Interviewer: The target is a cupin type-2 domain-containing protein from Chloroflexota, possibly just one domain of it: MTILNKKDPEILGPGVERHEIVSGDTGADSLSVAEVNVDSDSTVPTHLHPTEEAMVITEGQLEAVIGDQVVSVSAGQTVYAPAGVKHGFKNISGSKASILAIFPTGKVERTLVD

The starting binder is a nanobody, numbered sequentially along its chain: QVQLVESGGGLVQAGGSLRLSCAASGIILRDLINAWYRQDPGKQRALVARIAVDGFIVYDDSVKGRFTISRDNAKNTVHLQMNSLKPEDTAVYYCNAFNLRRNRDYWGQGTQVTVSS

Folding the sequences together gives this model.
Amino acid sequence: MTILNKKDPEILGPGVERHEIVSGDTGADSLSVAEVNVDSDSTVPTHLHPTEEAMVITEGQLEAVIGDQVVSVSAGQTVYAPAGVKHGFKNISGSKASILAIFPTGKVERTLVD
Amino acid sequence: QVQLVESGGGLVQAGGSLRLSCAASGIILRDLINAWYRQDPGKQRALVARIAVDGFIVYDDSVKGRFTISRDNAKNTVHLQMNSLKPEDTAVYYCNAFNLRRNRDYWGQGTQVTVSS
């Protein structure tokens, strides 16, 4: 399978939807790609993964936590989190924000930060 | 330990102004996302204005040009200047601070704003 469409959304929380595009379920051994849509005022709670992650901001503006840093990010920028480094986002704009999440694994796992 | 205390609410005539203040203790507001929300009876709290850690500001469309959010880091307070008030601005207004690093919200007790026609 060489042409893939994003799947129906998984609801990750209030105002946060995830559309899987590439994963083990689509035949990838070591790759996941998903689109994450974040409604205005919604939060992707701070979490971490056992793998690194690239998070390409494709629409909107968010405040991001990466490790101990808090920074604003907008469309065209990429947030990189090494394995085990916490990260999270809050949509600080008045409109929808979108993130393309890329992982070096066919199966994504996450741990929420308390 | 952590407290957010709102003040400045009350009754005002349409076209008038109010200035809401939120004093924080036990947290430092400049390190957090600060916001004002409103709540109408039977509804969920709705964002009115937000100021991010880096100072980026967002307003609900219904209040743009009339309301101004600001933060006084020296006094550890956040304010909402409400100008050209309308009867539909009547609501309970809540101060909120959000710690994204720890997934923690802090809320004030709310202050009533009533705008008479």
């Amino acid at each position: 399978m060489t042409i893939l469409n994003k799947k129906d959304p998984e609801i990750l929380g209030p105002g946060v939807e995830r559309h899987e595009i590439v994963s083990g379920d689509t035949g990838a051994d070591s790759l996941s790609v998903a689109e994450v849509n974040v409604d205005s005022d919604s939060t992707v709670p701070t979490h971490l993964h056992p793998t690194e992650e690239a998070m390409v901001i494709t629409e909107g503006q968010l405040e991001a936590v990466i490790g101990d840093q808090v920074v604003s990010v907008s469309a065209g920028q990429t947030v990189y989190a090494p394995a085990g480094v916490k990260h999270g986002f809050k949509n600080i704009s008045g409109s929808k924000a979108s993130i393309l999440a890329i992982f070096p694994t066919g199966k994504v796992e996450r741990t929420l930060v308390d | 330990q952590v407290q957010l205390v709102e003040s400045g609410g009350g009754l005002v005539q349409a076209g008038g102004s109010l200035r809401l203040s939120c004093a924080a203790s036990g947290i430092i507001l400049r390190d957090l996302i600060n916001a004002w929300y409103r709540q109408d009876p039977g509804k969920q709290r709705a964002l009115v204005a937000r100021i991010a850690v880096d100072g980026f500001i967002v307003y609900d469309d219904s209040v743009k040009g009339r309301f101004t959010i600001s933060r006084d880091n020296a006094k550890n307070t956040v304010h909402l200047q409400m100008n050209s008030l309308k009867p539909e601005d009547t609501a309970v207004y809540y101060c909120n601070a959000f710690n994204l690093r720890r997934n923690r919200d802090y809320w004030g007790q709310g202050t009533q704003v009533t705008v008479s026609s």

Designer: Every structure and binding outcome here is computed, and none is measured.

Interviewer: With the starting design as the template, would Leu100Asp and Asn103Arg in CDR3 hurt binding?

Designer: Yes, they're predicted to hurt badly, and no reliable pose emerges. In the template, Leu100 rests against target Ala64, Val65, Gly88 and Phe89, while Asn103 hydrogen-bonds to the backbone of target Thr46 and Val113. Aspartate puts charge on a greasy patch and arginine replaces a compact amide, so either could be responsible.

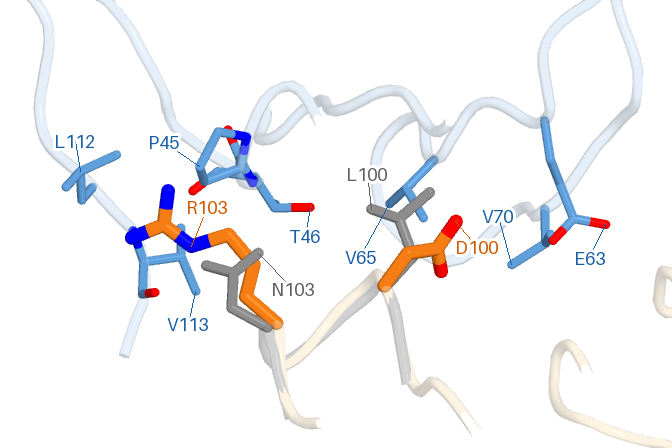
Leu100Asp and Asn103Arg laid onto the template's pose near target Thr46, Val65 and Val113, with old side chains gray, new ones orange and target residues blue. The close-ups each come from a single predicted structure, whose polar contacts are dashed; the description keeps to bonds found in a majority of the models.

Interviewer: Is binding gained or reduced with Arg50Phe in CDR2 and Asn103Ser?

Designer: Greatly reduced, by prediction, with no trustworthy pose. Arg50 forms a salt bridge with target Asp41, which phenylalanine cannot make. Serine may also be too short for Asn103's hydrogen bonds.

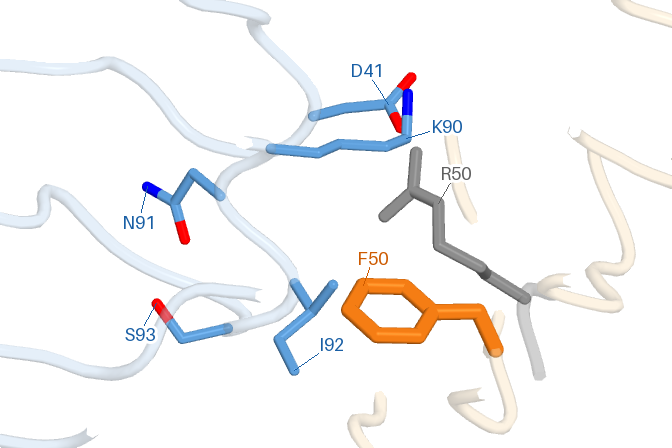
Arg50Phe with target Asp41, Lys90 and Ile92.

Interviewer: Is binding lower or higher after Ala52Arg and Val53His in CDR2?

Designer: Lower in the model, and the placement is uncertain. Ala52 lies against target Ile92, and Val53 against target Glu63 and Val70, with a backbone hydrogen bond to Glu63. Larger, polar side chains may crowd these close contacts.

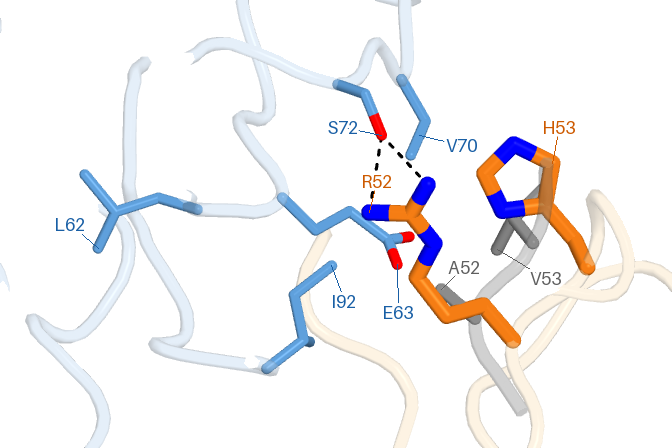
Ala52Arg and Val53His with target Glu63, Val70 and Ile92.

Interviewer: Would Arg50Phe and Ala52Tyr, with Phe98His in CDR3, weaken the binder's hold?

Designer: Yes, a large loss is predicted, without a dependable pose. The salt bridge to target Asp41 is again impossible, and a bulky ring replaces alanine's methyl group. Histidine also makes position 98 more polar where phenylalanine leans on target Thr43 and Lys90. Their effects can't be separated.

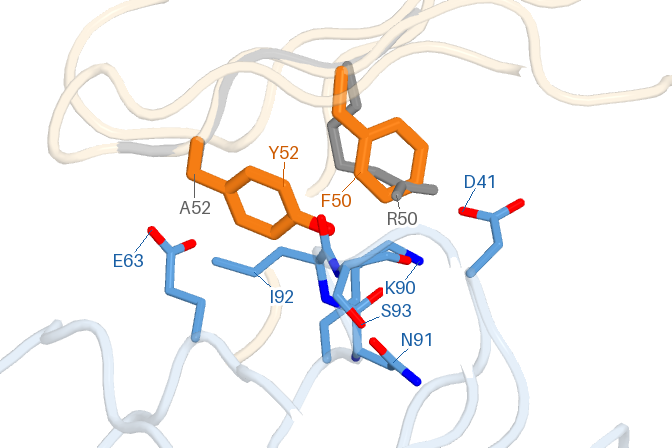
Arg50Phe and Ala52Tyr laid onto the template's pose near target Asp41, Lys90 and Ile92.

Interviewer: Do Ile33Gln in CDR1, with Arg50Pro and Phe56Tyr in CDR2, bring a gain or a loss?

Designer: A steep predicted loss, with the pose unresolved. In the template, Ile33 touches target Glu63 and Lys90, and Phe56 touches target Gln61 and Ile92. Both become more polar, while proline removes Arg50's charge and may distort its strand. The missing arginine is a recurring suspect.

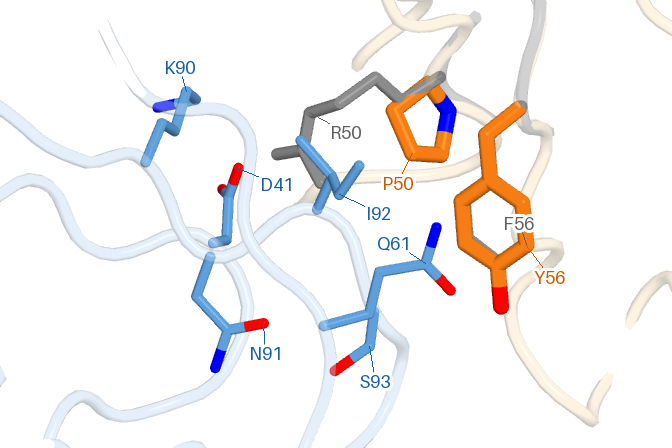
Phe56Tyr and Arg50Pro laid onto the template's pose near target Asp41, Gln61 and Ile92.

Interviewer: Where does binding go after Ala52His and Leu100Glu, down or up?

Designer: Down, the model says, and it settles on no clear pose. Histidine adds bulk beside target Ile92, and glutamate brings charge to leucine's place by target Val65 and Phe89. Both are plausible mismatches with nonpolar surfaces.

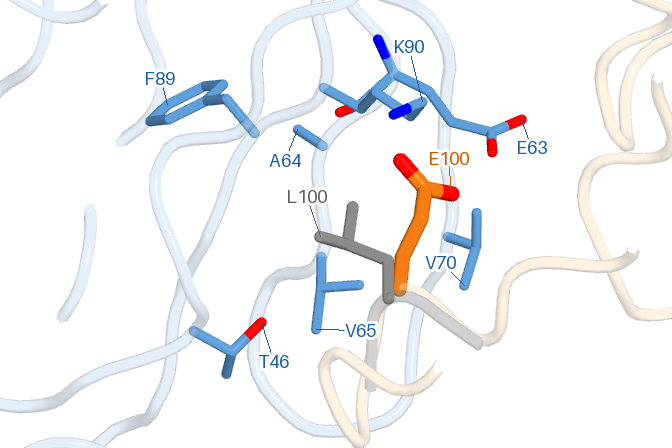
Leu100Glu laid onto the template's pose near target Ala64, Val65 and Phe89.

Interviewer: Would Ile33Val and Phe98Trp do any harm?

Designer: Yes, binding is expected to weaken, and the pose is doubtful. Both original residues touch target Lys90. The edits stay hydrophobic but change shape: valine shortens one contact, and tryptophan may be too large beside target Thr43 and Lys90.

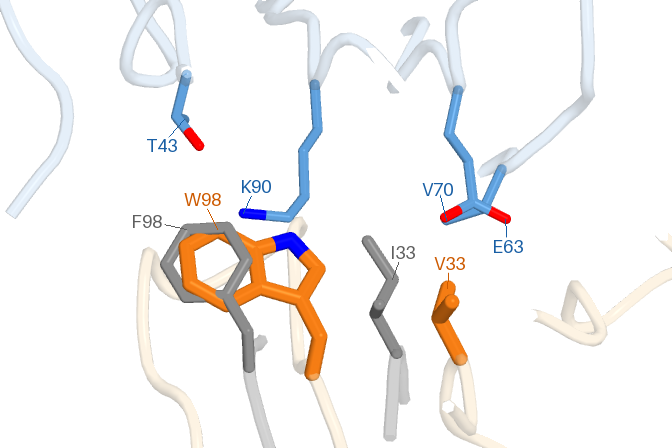
Phe98Trp and Ile33Val with target Thr43, Glu63 and Lys90.

Interviewer: Is binding gained or reduced with Phe56Tyr and Leu100Pro?

Designer: Reduced, as computed, with no firm placement. Leu100 uses its backbone to hydrogen-bond to target Thr46. Proline lacks a backbone NH, constrains the loop and has less reach toward target Val65. Tyrosine's added hydroxyl near target Gln61 and Ile92 could also contribute.

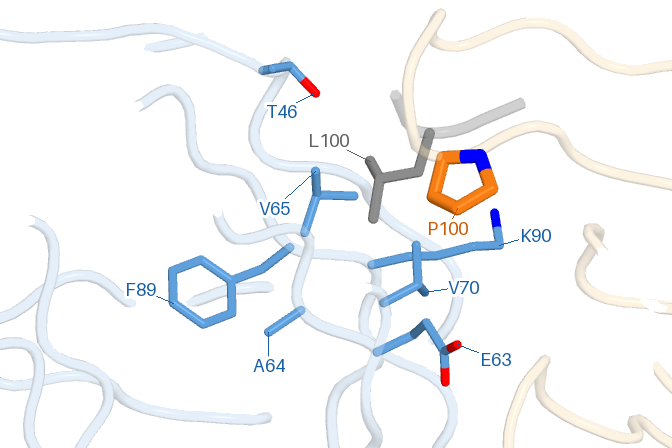
Leu100Pro with target Thr46, Val65 and Phe89.

Interviewer: Is binding lower or higher after Phe56Ile and Phe98Leu?

Designer: Much higher, by prediction, and this variant becomes the template. Ile56 keeps the contact with target Ile92 but leaves Gln61, and Leu98 keeps target Lys90 but leaves Thr43. Binder Arg101 gains a backbone hydrogen bond to target Lys86, while Leu100 loses target Ala64. Smaller side chains may let the loops settle better, though neither edit can take the credit alone.

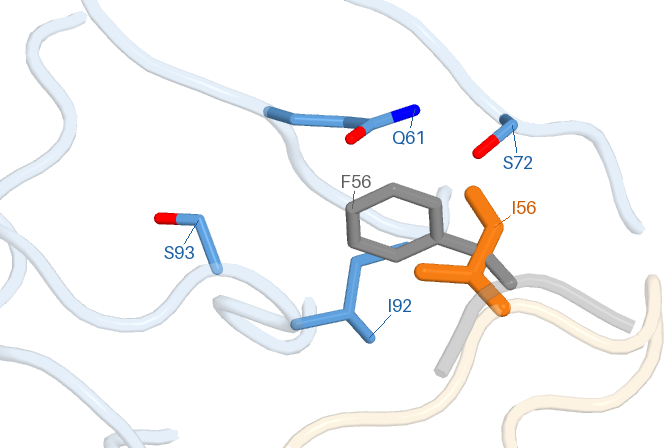
Phe56Ile with target Gln61, Ser72 and Ile92.

Interviewer: Would Asn34Thr in CDR1, with Arg101Gly and Arg102Lys in CDR3, hurt binding?

Designer: No, the model suggests no real effect, so the template stays. Positions 34 and 102 have no steady contact before or after. Glycine gives up Arg101's packing on target Val65 and Val70 and its hydrogen bond to the Asp68 backbone, and binder Ile56 loses target Ile92. The backbone bond to target Lys86 survives, suggesting that the main chain matters more at 101 than the side chain.

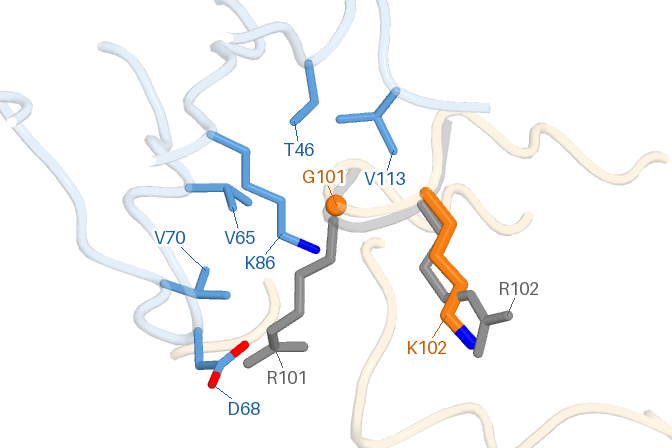
Arg101Gly and Arg102Lys with target Val65, Asp68, Val70 and Lys86.

Interviewer: Do Leu100Val and Arg101Val add to binding or take from it?

Designer: They take a great deal, in the prediction, leaving no credible pose. Valine is shorter than leucine and may not reach target Val65, Gly88 and Phe89. Adjacent residues that branch near the backbone could also disturb the loop's bonds to target Thr46 and Lys86.

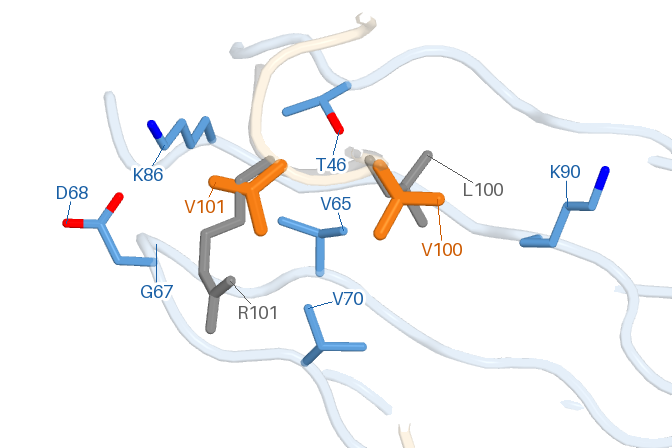
Leu100Val and Arg101Val with target Thr46, Val65, Val70 and Lys86.

Interviewer: Is binding lower or higher after Ile56Thr and Val58Met in CDR2?

Designer: Higher in the model, making this the new template. Where isoleucine sat against target Ile92, Thr56 only grazes target Gln61 and Ser72. Met58 keeps valine's contact with target Ser93 and extends to Gly94, while binder Arg50 loses a hydrogen bond to the target's Asn91 backbone. Methionine's reach may help, but these contacts don't fully explain the gain.

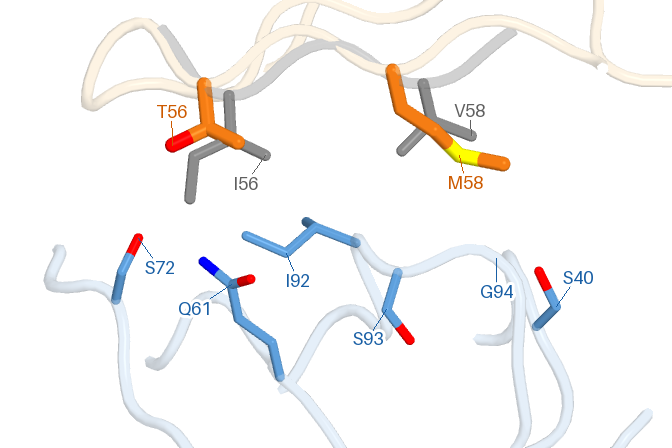
Val58Met and Ile56Thr with target Gln61, Ile92, Ser93 and Gly94.

Interviewer: Would Arg30Lys, Ile33Ser and Asn34Thr, all in CDR1, hurt how the binder sticks?

Designer: No, they should help, according to the model, and all three enter the template. Positions 30 and 34 make no lasting contact either way. Ser33 trades isoleucine's packing on target Glu63 and Lys90 for a hydrogen bond to Glu63, a natural pairing of hydroxyl and carboxylate.

CDR2 shifts too. Asp54 gains a hydrogen bond to the backbone of target Ser72, Thr56 also bonds to Ser72, and Ala52 meets target Glu63. Val53 stops packing on Glu63, and Arg50 lets go of target Ile92. Serine is the likeliest cause, but it isn't isolated.

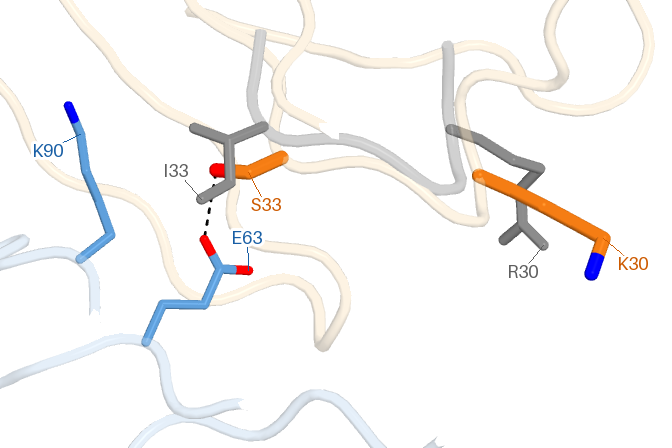
Ile33Ser and Arg30Lys with target Glu63 and Lys90.

Interviewer: Is binding gained or reduced with Ser33Asp, Arg102Lys and Asn103Leu?

Designer: Sharply reduced, as predicted, with no convincing pose. Aspartate would face the like charge of target Glu63, and leucine's side chain can't reproduce Asn103's hydrogen bonding at target Thr46 and Val113. Arg102 only brushes target Val113 and Asp114, and lysine appeared there in a neutral variant, so it is less suspect.

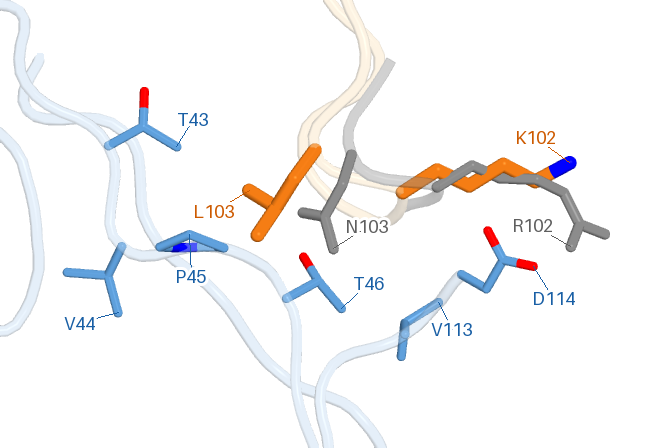
Asn103Leu and Arg102Lys laid onto the template's pose near target Thr46, Val113 and Asp114.

Interviewer: Does binding fall or rise after Ser33Lys and Arg50Ser?

Designer: It's predicted to fall a long way, and the binder has no assured position. Lysine could in principle pair with target Glu63, but it is far longer than serine and target Lys90 is nearby. Serine at 50 can't form the salt bridge to target Asp41.

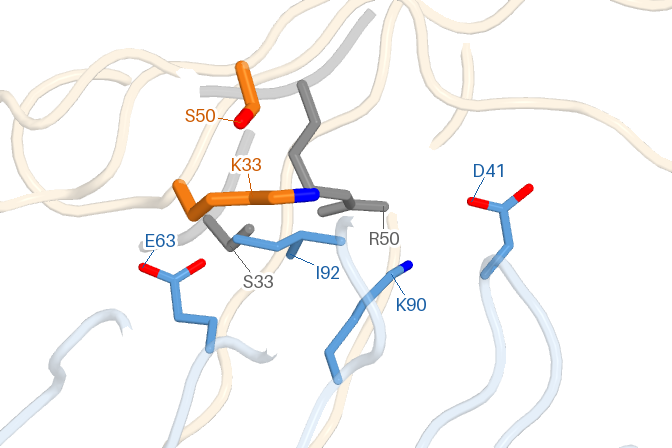
Ser33Lys and Arg50Ser with target Asp41, Glu63 and Lys90.

Interviewer: Would Asp54Asn in CDR2 and Leu98Val be harmful?

Designer: Yes, weaker binding is predicted. Asp54 hydrogen-bonds to the side chain and backbone of target Ser72, whereas asparagine only skims Ser72 and Glu63. Val98 loses leucine's contact with target Lys90. The bonds from binder Ser33 and Thr56 also go, as does Leu100's contact with target Phe89. New packing by binder Arg50, Val53 and Leu100 apparently doesn't compensate.

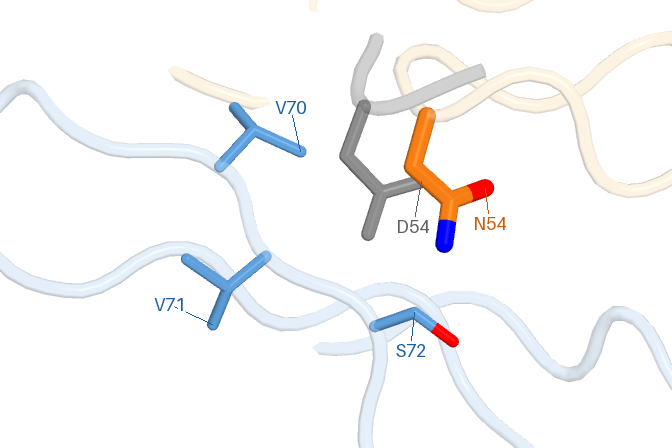
Asp54Asn with target Val70, Val71 and Ser72.

Interviewer: Is binding gained or reduced with Arg50Ser, plus Asn103Ala and Arg104Val in CDR3?

Designer: Heavily reduced in the model. None of the new residues keeps a steady contact. Gone are the salt bridge to target Asp41, the hold on target Pro45, Thr46 and Val113, and Arg104's light touch on target Asp114. Binder Arg101 regains a bond to the target's Asp68 backbone, but that seems little against losing such polar anchors.

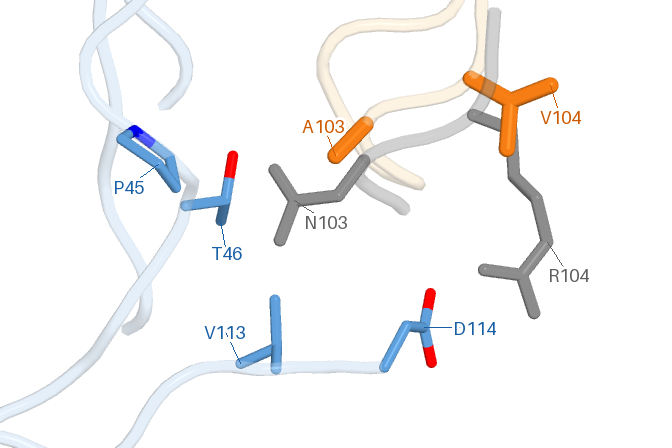
Asn103Ala and Arg104Val with target Pro45, Thr46, Val113 and Asp114.

Interviewer: Is binding lower or higher after Asp54Thr and Arg101Tyr?

Designer: Lower, by prediction. Tyr101 preserves arginine's contacts with target Val65, Asp68, Val70 and Lys86. Thr54, however, leaves target Ser72 to bond with Glu63 and lean on Val70 and Val71. Binder Ser33 and Ala52 lose target Glu63, and Tyr37 stops packing on target Asp41. That points toward position 54, without proving it.

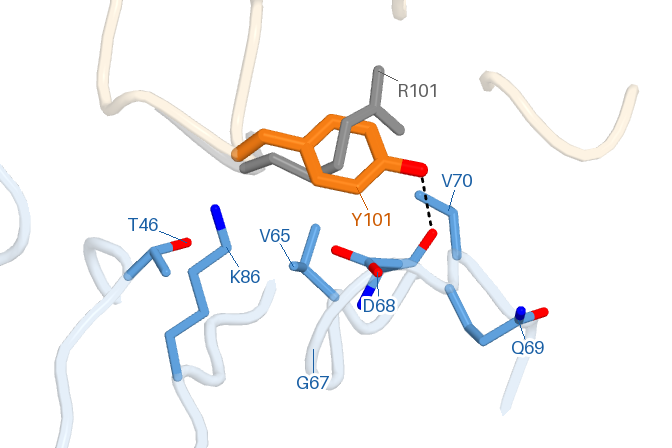
Arg101Tyr with target Val65, Asp68, Val70 and Lys86.

Interviewer: Would Ser33Gln and Leu98Phe hurt binding?

Designer: Yes, a large drop is predicted, even though both residues touch more of the target. Gln33 keeps the hydrogen bond to target Glu63 and adds packing on Glu63 and Lys90, while Phe98 reaches target Thr43 as well as Lys90. But binder Asp54 loses its bond to the target's Ser72 backbone and sits near the like charge of Glu63, and Thr56 loses its Ser72 bond. The extra bulk may push CDR2 out of place.

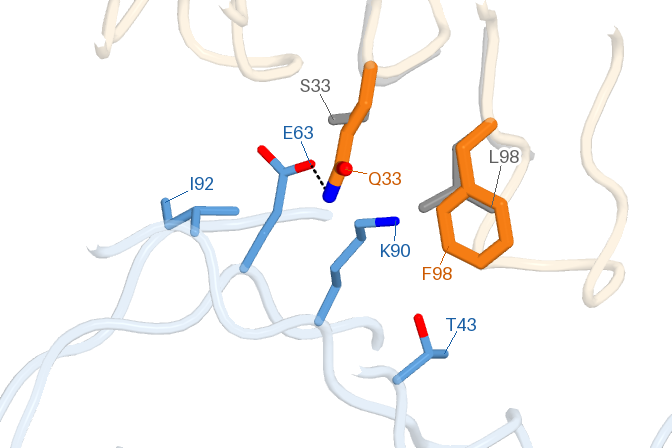
Ser33Gln and Leu98Phe with target Thr43, Glu63 and Lys90.

Interviewer: Which design comes out best overall?

Designer: The template carrying Arg30Lys, Ile33Ser, Asn34Thr, Phe56Thr, Val58Met and Phe98Leu. It is predicted to bind far better than the start, with a confidently modelled interface.

Its sequence is: QVQLVESGGGLVQAGGSLRLSCAASGIILKDLSTAWYRQDPGKQRALVARIAVDGTIMYDDSVKGRFTISRDNAKNTVHLQMNSLKPEDTAVYYCNALNLRRNRDYWGQGTQVTVSS

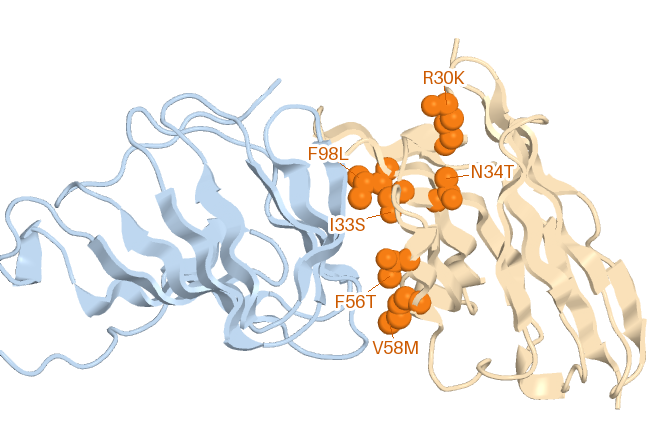
The whole final complex, with the target pale blue, the binder pale orange and side chains that differ from the start as orange spheres.

Interviewer: What does this target want from a binder?

Designer: The predictions favor a set of polar anchors, though edits always came in groups, so each position's role is inferred. Binder Arg50 pairs with target Asp41, supported by framework Tyr37 and Leu47. Ser33 bonds to target Glu63, Asp54 and Thr56 to target Ser72, and Asn103 to the backbone of target Thr46 and Val113. Every variant replacing Arg50 or Asn103 fares far worse in the model.

Around those anchors, they favor modest nonpolar side chains: Ala52 by target Glu63, Val53 on target Val70, Met58 by target Ile92, Leu98 on target Lys90, and Leu100 on target Val65 and Phe89. Position 101 seems more forgiving, provided its backbone still reaches target Lys86.

They disfavor charge, proline or a shorter side chain at 100, long or charged residues at 33, bulk at 52, aromatic rings at 56 and 98, and replacing Asp54. Added contact appears to be a poor trade here when it costs the hydrogen bonds to target Glu63 and Ser72.